Side-chain changes in a nanobody designed against FliT

The starting design was a nanobody (VHH) modelled against a mostly helical surface of the flagellar protein FliT from Betaproteobacteria.

Target sequence: MNPLSLYESMNALSAQMVEAATACDWDRLTLLEKDCAGLVGMLDARDEPTLLTDAERTRKADLIRRILADDAEVRRHAEPWMAQVKLFLGGGARERTVRRAYGAHSGQ

Starting nanobody: QLQLVESGGGLVQAGGSMRLSCAASGSITHKVMGWHRQAPGKQRELVAAIGTLVIILDDSVKGRFTISRDNTKNTVYLQMNSLKVEDTAVYYCARMDVDGGGKTYWGQGTQVTVSS

Folding the sequences together gives this model.
């Protein structure tokens, strides 16, 4: 596979992750994250790095910047939720309250 | 442990169609599954991958190949249409397990030969 096609596909996936985080669709975000991690791992299993032209290297760098921007956006939506869950997991009773409020009984 | 068995390969004329199957001995639910191919004298390359919500196809096969999965049968399919001589390769099924240290499981491969 052309490595640029990989990074283009990863950018499309990261954009879907932003959409899920913006909509507070944490179940979908979790599945997208698993898909993303699996795709990266599957591509790391390849035997050959592909040489890139200067134009292709520039496009790759641009796609990486977009993916990192999408990751930062996902974190902005997700971090308040994660901070609340971390606090409540430490307290037990607060954990039950957070799970009930967000319907997180199926969290894993 | 996990076994992946490919089937459906063989000889086909250019312009023809073929469907590959990959039967897994364990669950593929929530796993990323993929098809790789290795042509003579070349290195293995990813052709298609399918996750729970996402499908990726190499540009060289877009519009010609379709990847699908049936989680109840633990099986992944690669439908190949409008086959070209350049598609001639050994096709390998793969499963990516990120949970156990990022292991990739490979099948034994099935030969696809496209004649002109």
């Amino acid at each position: 596979m052309n490595p640029l096609s990989l990074y283009e596909s990863m950018n499309a996936l990261s954009a879907q992750m932003v959409e899920a985080a913006t909509a507070c669709d944490w179940d979908r975000l979790t599945l997208l994250e698993k898909d993303c991690a699996g795709l990266v791992g599957m591509l790391d299993a390849r035997d050959e790095p592909t040489l890139l032209t200067d134009a292709e290297r520039t496009r790759k760098a641009d796609l990486i910047r977009r993916i990192l921007a999408d990751d930062a956006e996902v974190r902005r939506h997700a971090e308040p939720w994660m901070a609340q869950v971390k606090l409540f997991l430490g307290g037990g009773a607060r954990e039950r309250t957070v799970r009930r409020a967000y319907g997180a009984h199926s969290g894993q | 442990q996990l076994q992946l068995v490919e089937s459906g390969g063989g000889l086909v004329q250019a312009g023809g169609s073929m469907r590959l199957s990959c039967a897994a001995s364990g669950s593929i639910t929530h796993k990323v599954m993929g098809w790789h191919r290795q042509a003579p004298g070349k290195q293995r390359e990813l052709v298609a991958a399918i996750g729970t919500l996402v499908i990726i196809l190499d540009d060289s096969v877009k519009g010609r190949f379709t990847i699908s999965r049936d989680n109840t049968k633990n099986t992944v399919y690669l439908q190949m249409n409008s086959l070209k001589v350049e598609d001639t390769a050994v096709y390998y099924c793969a499963r990516m397990d990120v949970d156990g240290g990022g292991k990739t499981y490979w099948g034994q491969g099935t030969q696809v030969t496209v004649s002109s």

With each chain numbered sequentially, the nanobody's CDR2 residues T52, L53 and V54 made backbone hydrogen bonds to target D35 and lay among target L13, L31 and L32. V32 of CDR1 and M96 of CDR3 covered the patch around target G38 and M42, while the framework reached target M1, D47 and E48.

All structures here, and all gains, losses and ties, were computed rather than measured. Each candidate was built from and compared with the template, meaning the best design up to that point. Changes always refer to nanobody residues.

The first candidate, D58->K in CDR2, scored about level with the template. Aspartate had touched target M1 and hydrogen-bonded to the backbone of target N2, whereas lysine kept only the M1 contact. Elsewhere, nanobody V54 met target L39 and nanobody A94 met target M42, perhaps offsetting the lost bond. The starting design remained the template.

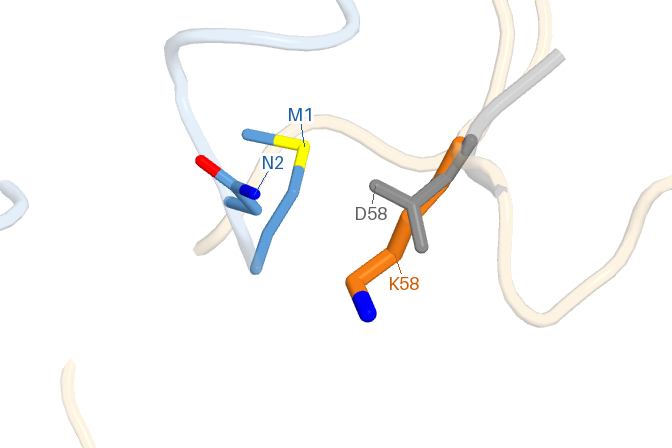
D58->K beside target M1 and N2, with the old side chain gray, the new one orange and target residues blue. Throughout, dashed lines are the polar contacts of just the one model drawn; the text goes by what most predictions agree on, which may be fewer bonds.

T104->M in CDR3 scored below the template. Threonine had rested against target A45, and the candidate could not be placed reliably on FliT. A long, flexible methionine may have been a poor substitute for a short, branched side chain.

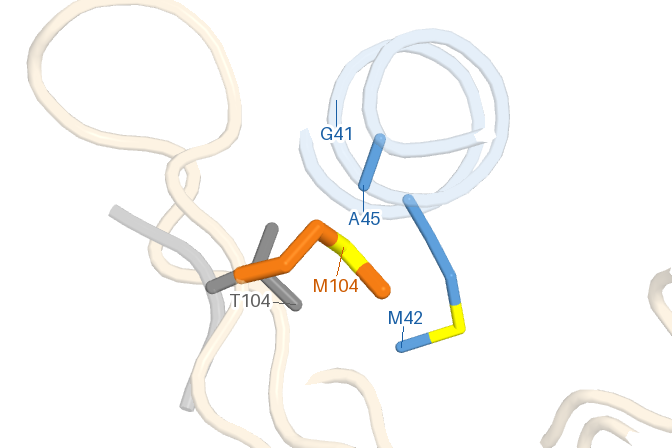
T104->M overlaid on the template's pose, with target G41, M42 and A45.

With V32->N in CDR1, the design scored below the template. Valine had lain against target D35, G38 and M42. The new contacts were uncertain, but a glycine leaves a shallow hollow on a helix, and a polar amide plausibly suited that hollow less than a compact hydrophobic group.

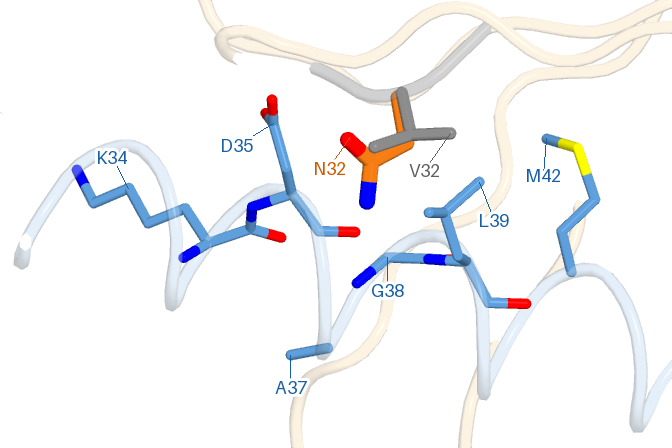
V32->N overlaid on the template's pose, near target D35, G38 and M42.

The CDR2 change V54->Y scored below the template. Valine had touched target L13 and D35 while its backbone bonded to D35. No dependable pose emerged for tyrosine, whose ring may have needed more room than this site offered.

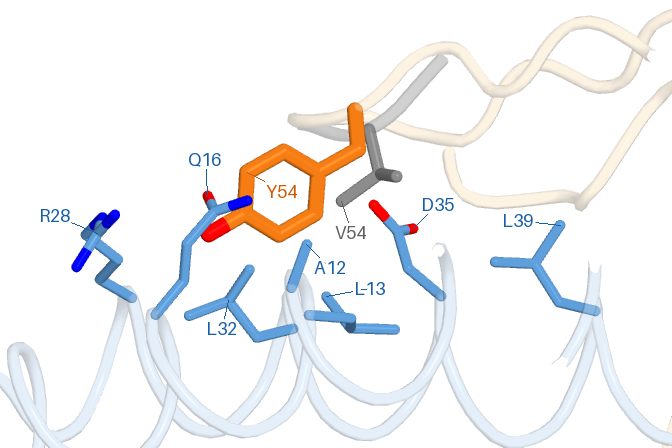
V54->Y overlaid on the template's pose, near target L13, D35 and L39.

A candidate combining V32->E and G34->Y in CDR1 scored below the template. Glutamate put a negative charge where valine had touched the acidic target D35, and tyrosine added bulk where glycine had only grazed target M42. Repulsion and crowding were both possible, but the pose was unresolved and neither change was tested alone.

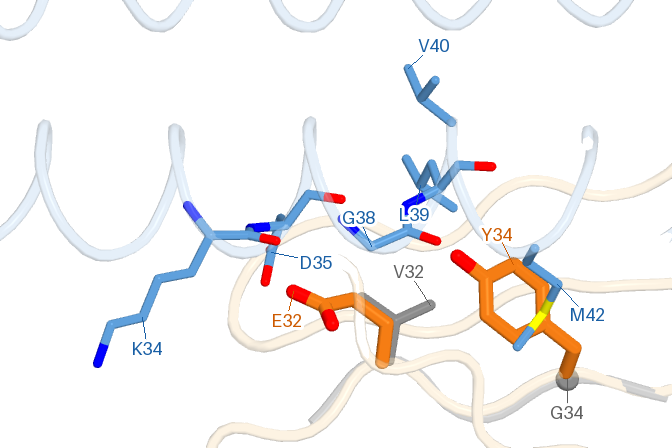
V32->E and G34->Y overlaid on the template's pose, near target D35, G38 and M42.

Together, T52->I and L53->I in CDR2 scored below the template. Both original residues had contacted target L31 and bonded to D35 through their backbones, and the leucine also reached target L32. Isoleucine is larger than threonine and branches closer to the backbone than leucine, so either change could have disturbed the loop. There was no reliable structure to distinguish them.

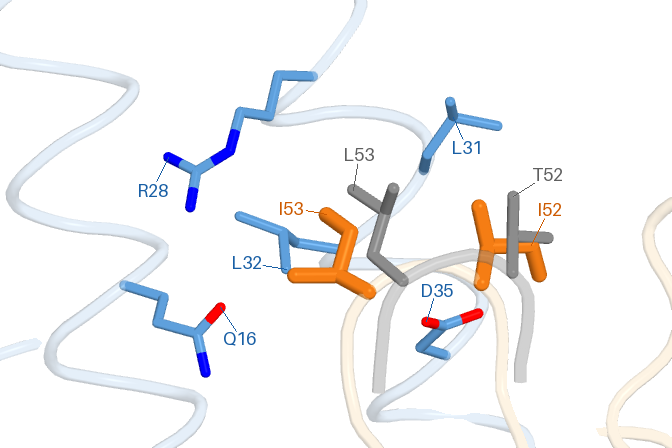
T52->I and L53->I overlaid on the template's pose, near target L31, L32 and D35.

The CDR3 pair A94->D and M96->T scored below the template. Alanine had sat at the edge of target M42, and methionine had stretched across target G38, G41 and M42. With the new arrangement uncertain, the cost might have come from a charge beside a nonpolar patch, from threonine's shorter reach, or from both.

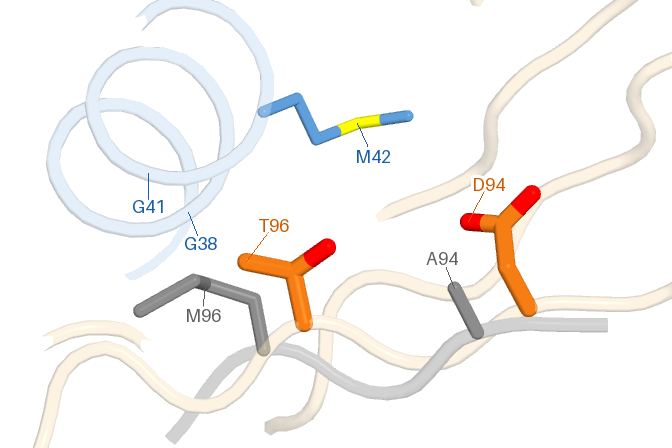
A94->D and M96->T with target G38, G41 and M42.

T104->S in CDR3 scored below the template. Serine keeps threonine's hydroxyl but lacks its methyl group, which may have supported the contact with target A45. No trustworthy pose confirmed this, although the losses with both serine and methionine suggested that threonine's shape suited this template.

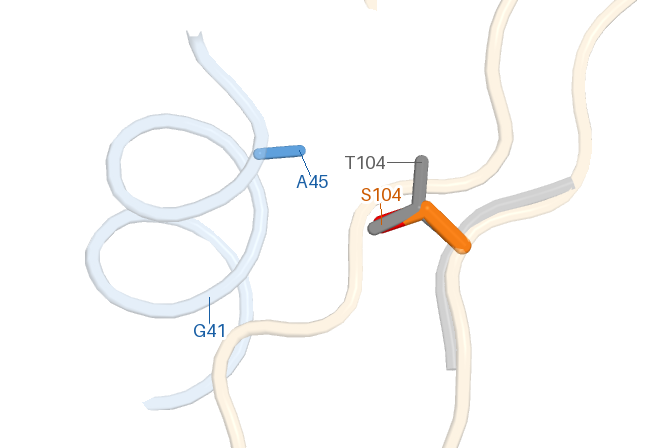
T104->S overlaid on the template's pose, with target G41 and A45.

The candidate carrying L53->Y in CDR2 scored far above the template. Tyrosine preserved leucine's contacts with target L31 and L32 and the backbone bond to D35, and it extended to target R28. An aromatic ring can lie along an arginine side chain while still covering neighboring leucines, which may explain the gain.

The surrounding interface shifted too. Nanobody H30 met target L31, nanobody V54 met target L39, and nanobody H36 bonded to the backbone of target M42. Nanobody E45 lost its bond to target M1, while nanobody I56 and T104 left target S9 and A45, respectively. This candidate became the template.

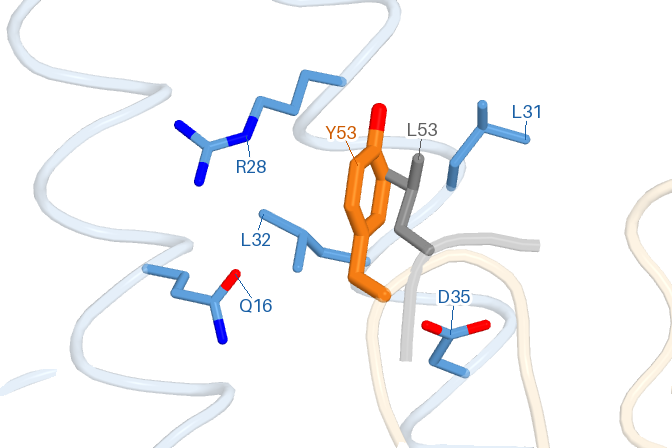
L53->Y among target R28, L31, L32 and D35.

A49->L in CDR2 scored about the same as the new template. Alanine had only brushed target L39, whereas leucine settled against both L39 and M42. Nanobody I56 regained target S9, but nanobody H36 lost its bond to target M42. The added packing brought no clear net benefit, and alanine was retained.

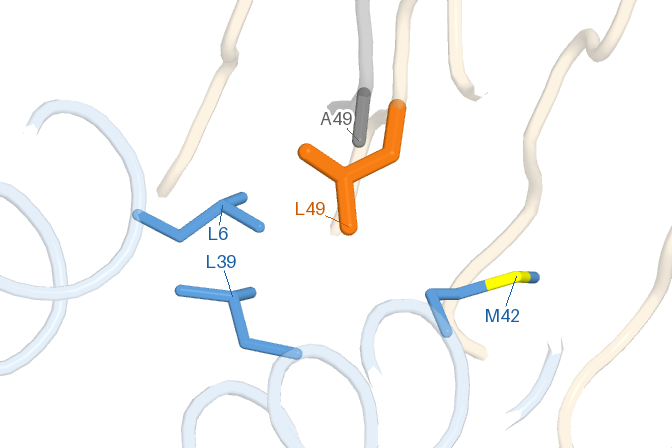
A49->L with target L6, L39 and M42.

At the same position, A49->E scored far below the template. Where alanine had lightly touched target L39, glutamate could not be positioned with confidence. Since leucine had been tolerated, the likelier problem was charge rather than size: a carboxylate is costly to bury beside hydrophobic residues such as target L39 and M42.

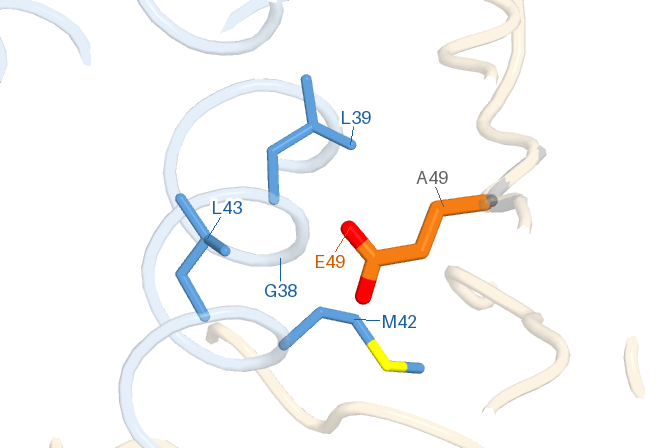
A49->E overlaid on the template's pose, near target L39 and M42.

With M96->I in CDR3, the design scored above the template. Isoleucine covered target G38, G41 and M42, just as methionine had. Nanobody I56 picked up target S9, while nanobody H36 lost its bond to target M42 and nanobody A94 lost its contact there. These contacts did not readily explain the gain, though a less flexible side chain may have been easier to hold in place. I96 joined Y53 in the template.

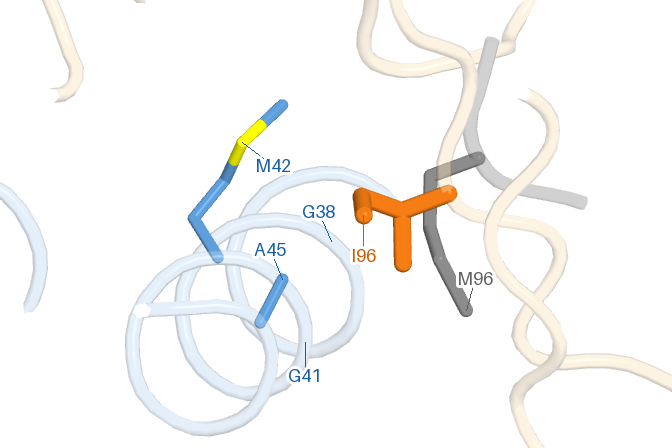
M96->I with target G38, G41, M42 and A45.

V54->L in CDR2 scored below the template. Leucine kept valine's contacts with target L13 and D35, adding one with L39 and a backbone bond to D35 that this template lacked. Nanobody I56 also reached target L6. The contacts therefore did not account for the loss, but together with the tyrosine result it suggested a preference for a small side chain here.

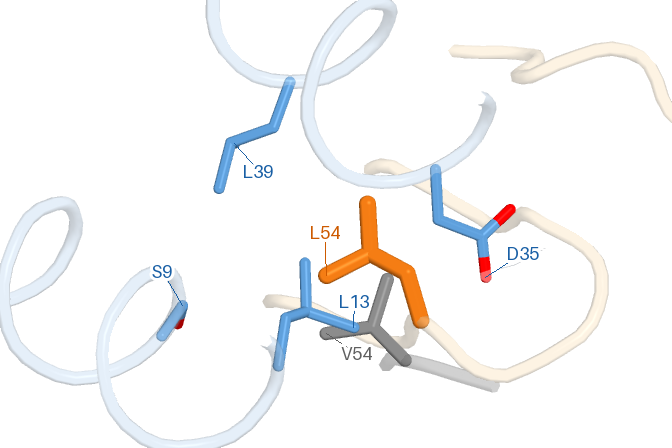
V54->L among target S9, L13, D35 and L39.

The single CDR2 change T52->Y scored far below the template. Threonine had sat against target L31 with its backbone bonded to D35. The candidate's placement was uncertain, but a bulky ring could have pushed the loop away from that aspartate.

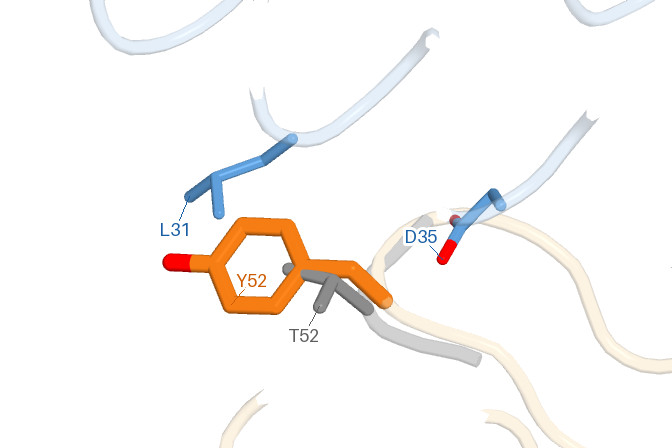
T52->Y overlaid on the template's pose, with target L31 and D35.

Pairing T52->S with Y53->L gave a candidate that scored far below the template. Serine maintained threonine's contact with target L31, and both backbone bonds to target D35 survived. Leucine still touched target L31 and L32 but no longer reached R28. Undoing the earlier tyrosine gain probably contributed, although a further cost from serine could not be excluded.

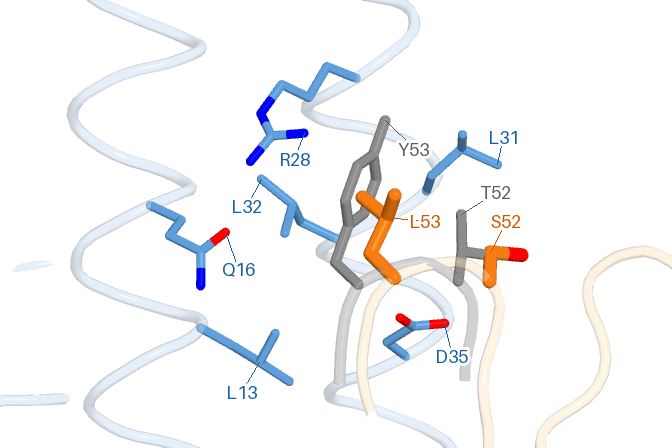
T52->S and Y53->L among target R28, L31, L32 and D35.

D58->I in CDR2 scored far below the template. Both side chains touched target M1, and the only contact lost was between nanobody I56 and that same methionine, little to explain so large a drop. Because lysine had been tolerated in the starting design, this position may have preferred a water-compatible side chain of either charge.

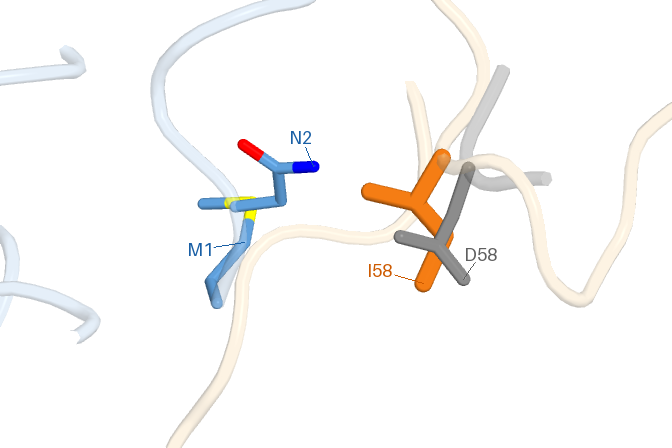
D58->I beside target M1 and N2.

The CDR3 pair I96->Q and G102->I scored above the template. Glutamine still covered target G38, G41 and M42 and added a hydrogen bond to the backbone of G41. At position 102, glycine had made no consistent contact, whereas isoleucine lay against target V40 and G41. Nanobody W106 also met target A45. The new bond and the wider nonpolar coverage could each have helped, and their shares could not be separated. Both changes entered the template.

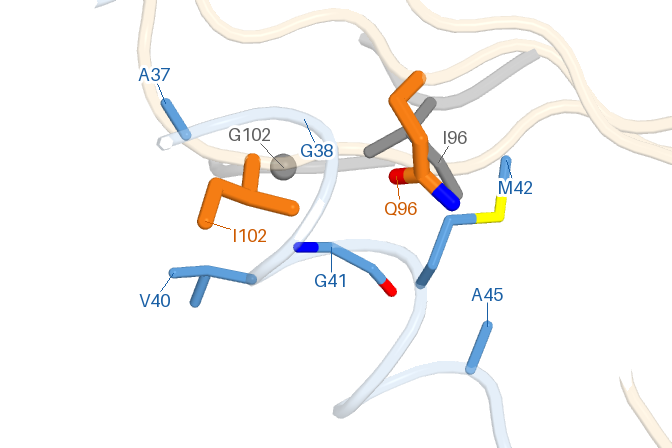
I96->Q and G102->I with target G38, V40, G41 and M42.

A candidate with V32->M in CDR1 and T52->L in CDR2 scored far below the template. Valine had fitted against target D35, G38 and M42, and threonine had touched target L31 while bonding to D35 through its backbone. Enlarging both may have crowded the helix, but without a dependable pose or separate tests, neither could be singled out.

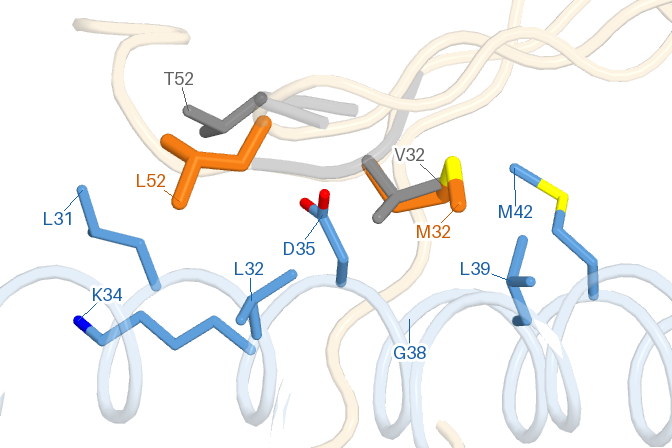
V32->M and T52->L overlaid on the template's pose, near target L31, D35, G38 and M42.

The best design overall carried L53->Y, M96->Q and G102->I. It scored far above the starting design, and its interface was predicted with confidence.

Final nanobody: QLQLVESGGGLVQAGGSMRLSCAASGSITHKVMGWHRQAPGKQRELVAAIGTYVIILDDSVKGRFTISRDNTKNTVYLQMNSLKVEDTAVYYCARQDVDGGIKTYWGQGTQVTVSS

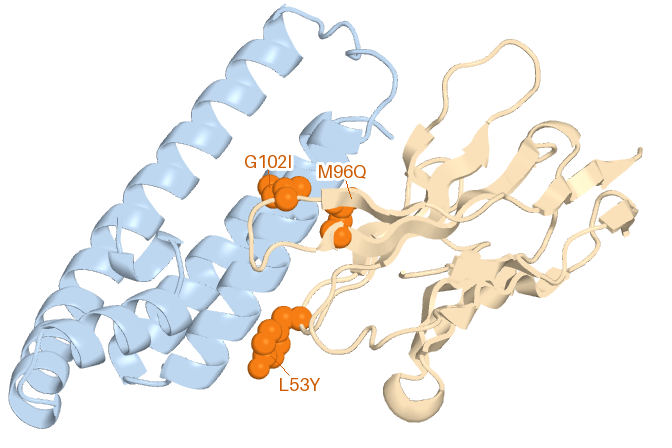
The final complex, with FliT pale blue, the nanobody pale orange and side chains that differ from the start as orange spheres.

Against this face of FliT, the predictions favored a CDR2 whose backbone bonded to target D35, with tyrosine at nanobody position 53 spanning target R28, L31 and L32. Around it they favored the compact nanobody residues V32, T52 and V54. In CDR3, the preferred combination was Q96, covering target G38, G41 and M42 and bonding to the exposed backbone, with hydrophobic I102 beside target V40. The final model drew further support from a salt bridge between nanobody D99 and target K34, and from nanobody L46, I56 and D58 around target M1.

The predictions argued against negative charge at nanobody position 49, a bulky ring at 52, larger side chains at 54, a polar replacement at 32 and a hydrophobic one at 58. Extra contacts alone were not enough: the favored designs extended their coverage of the target helix while keeping the small residues that already fitted closely against it.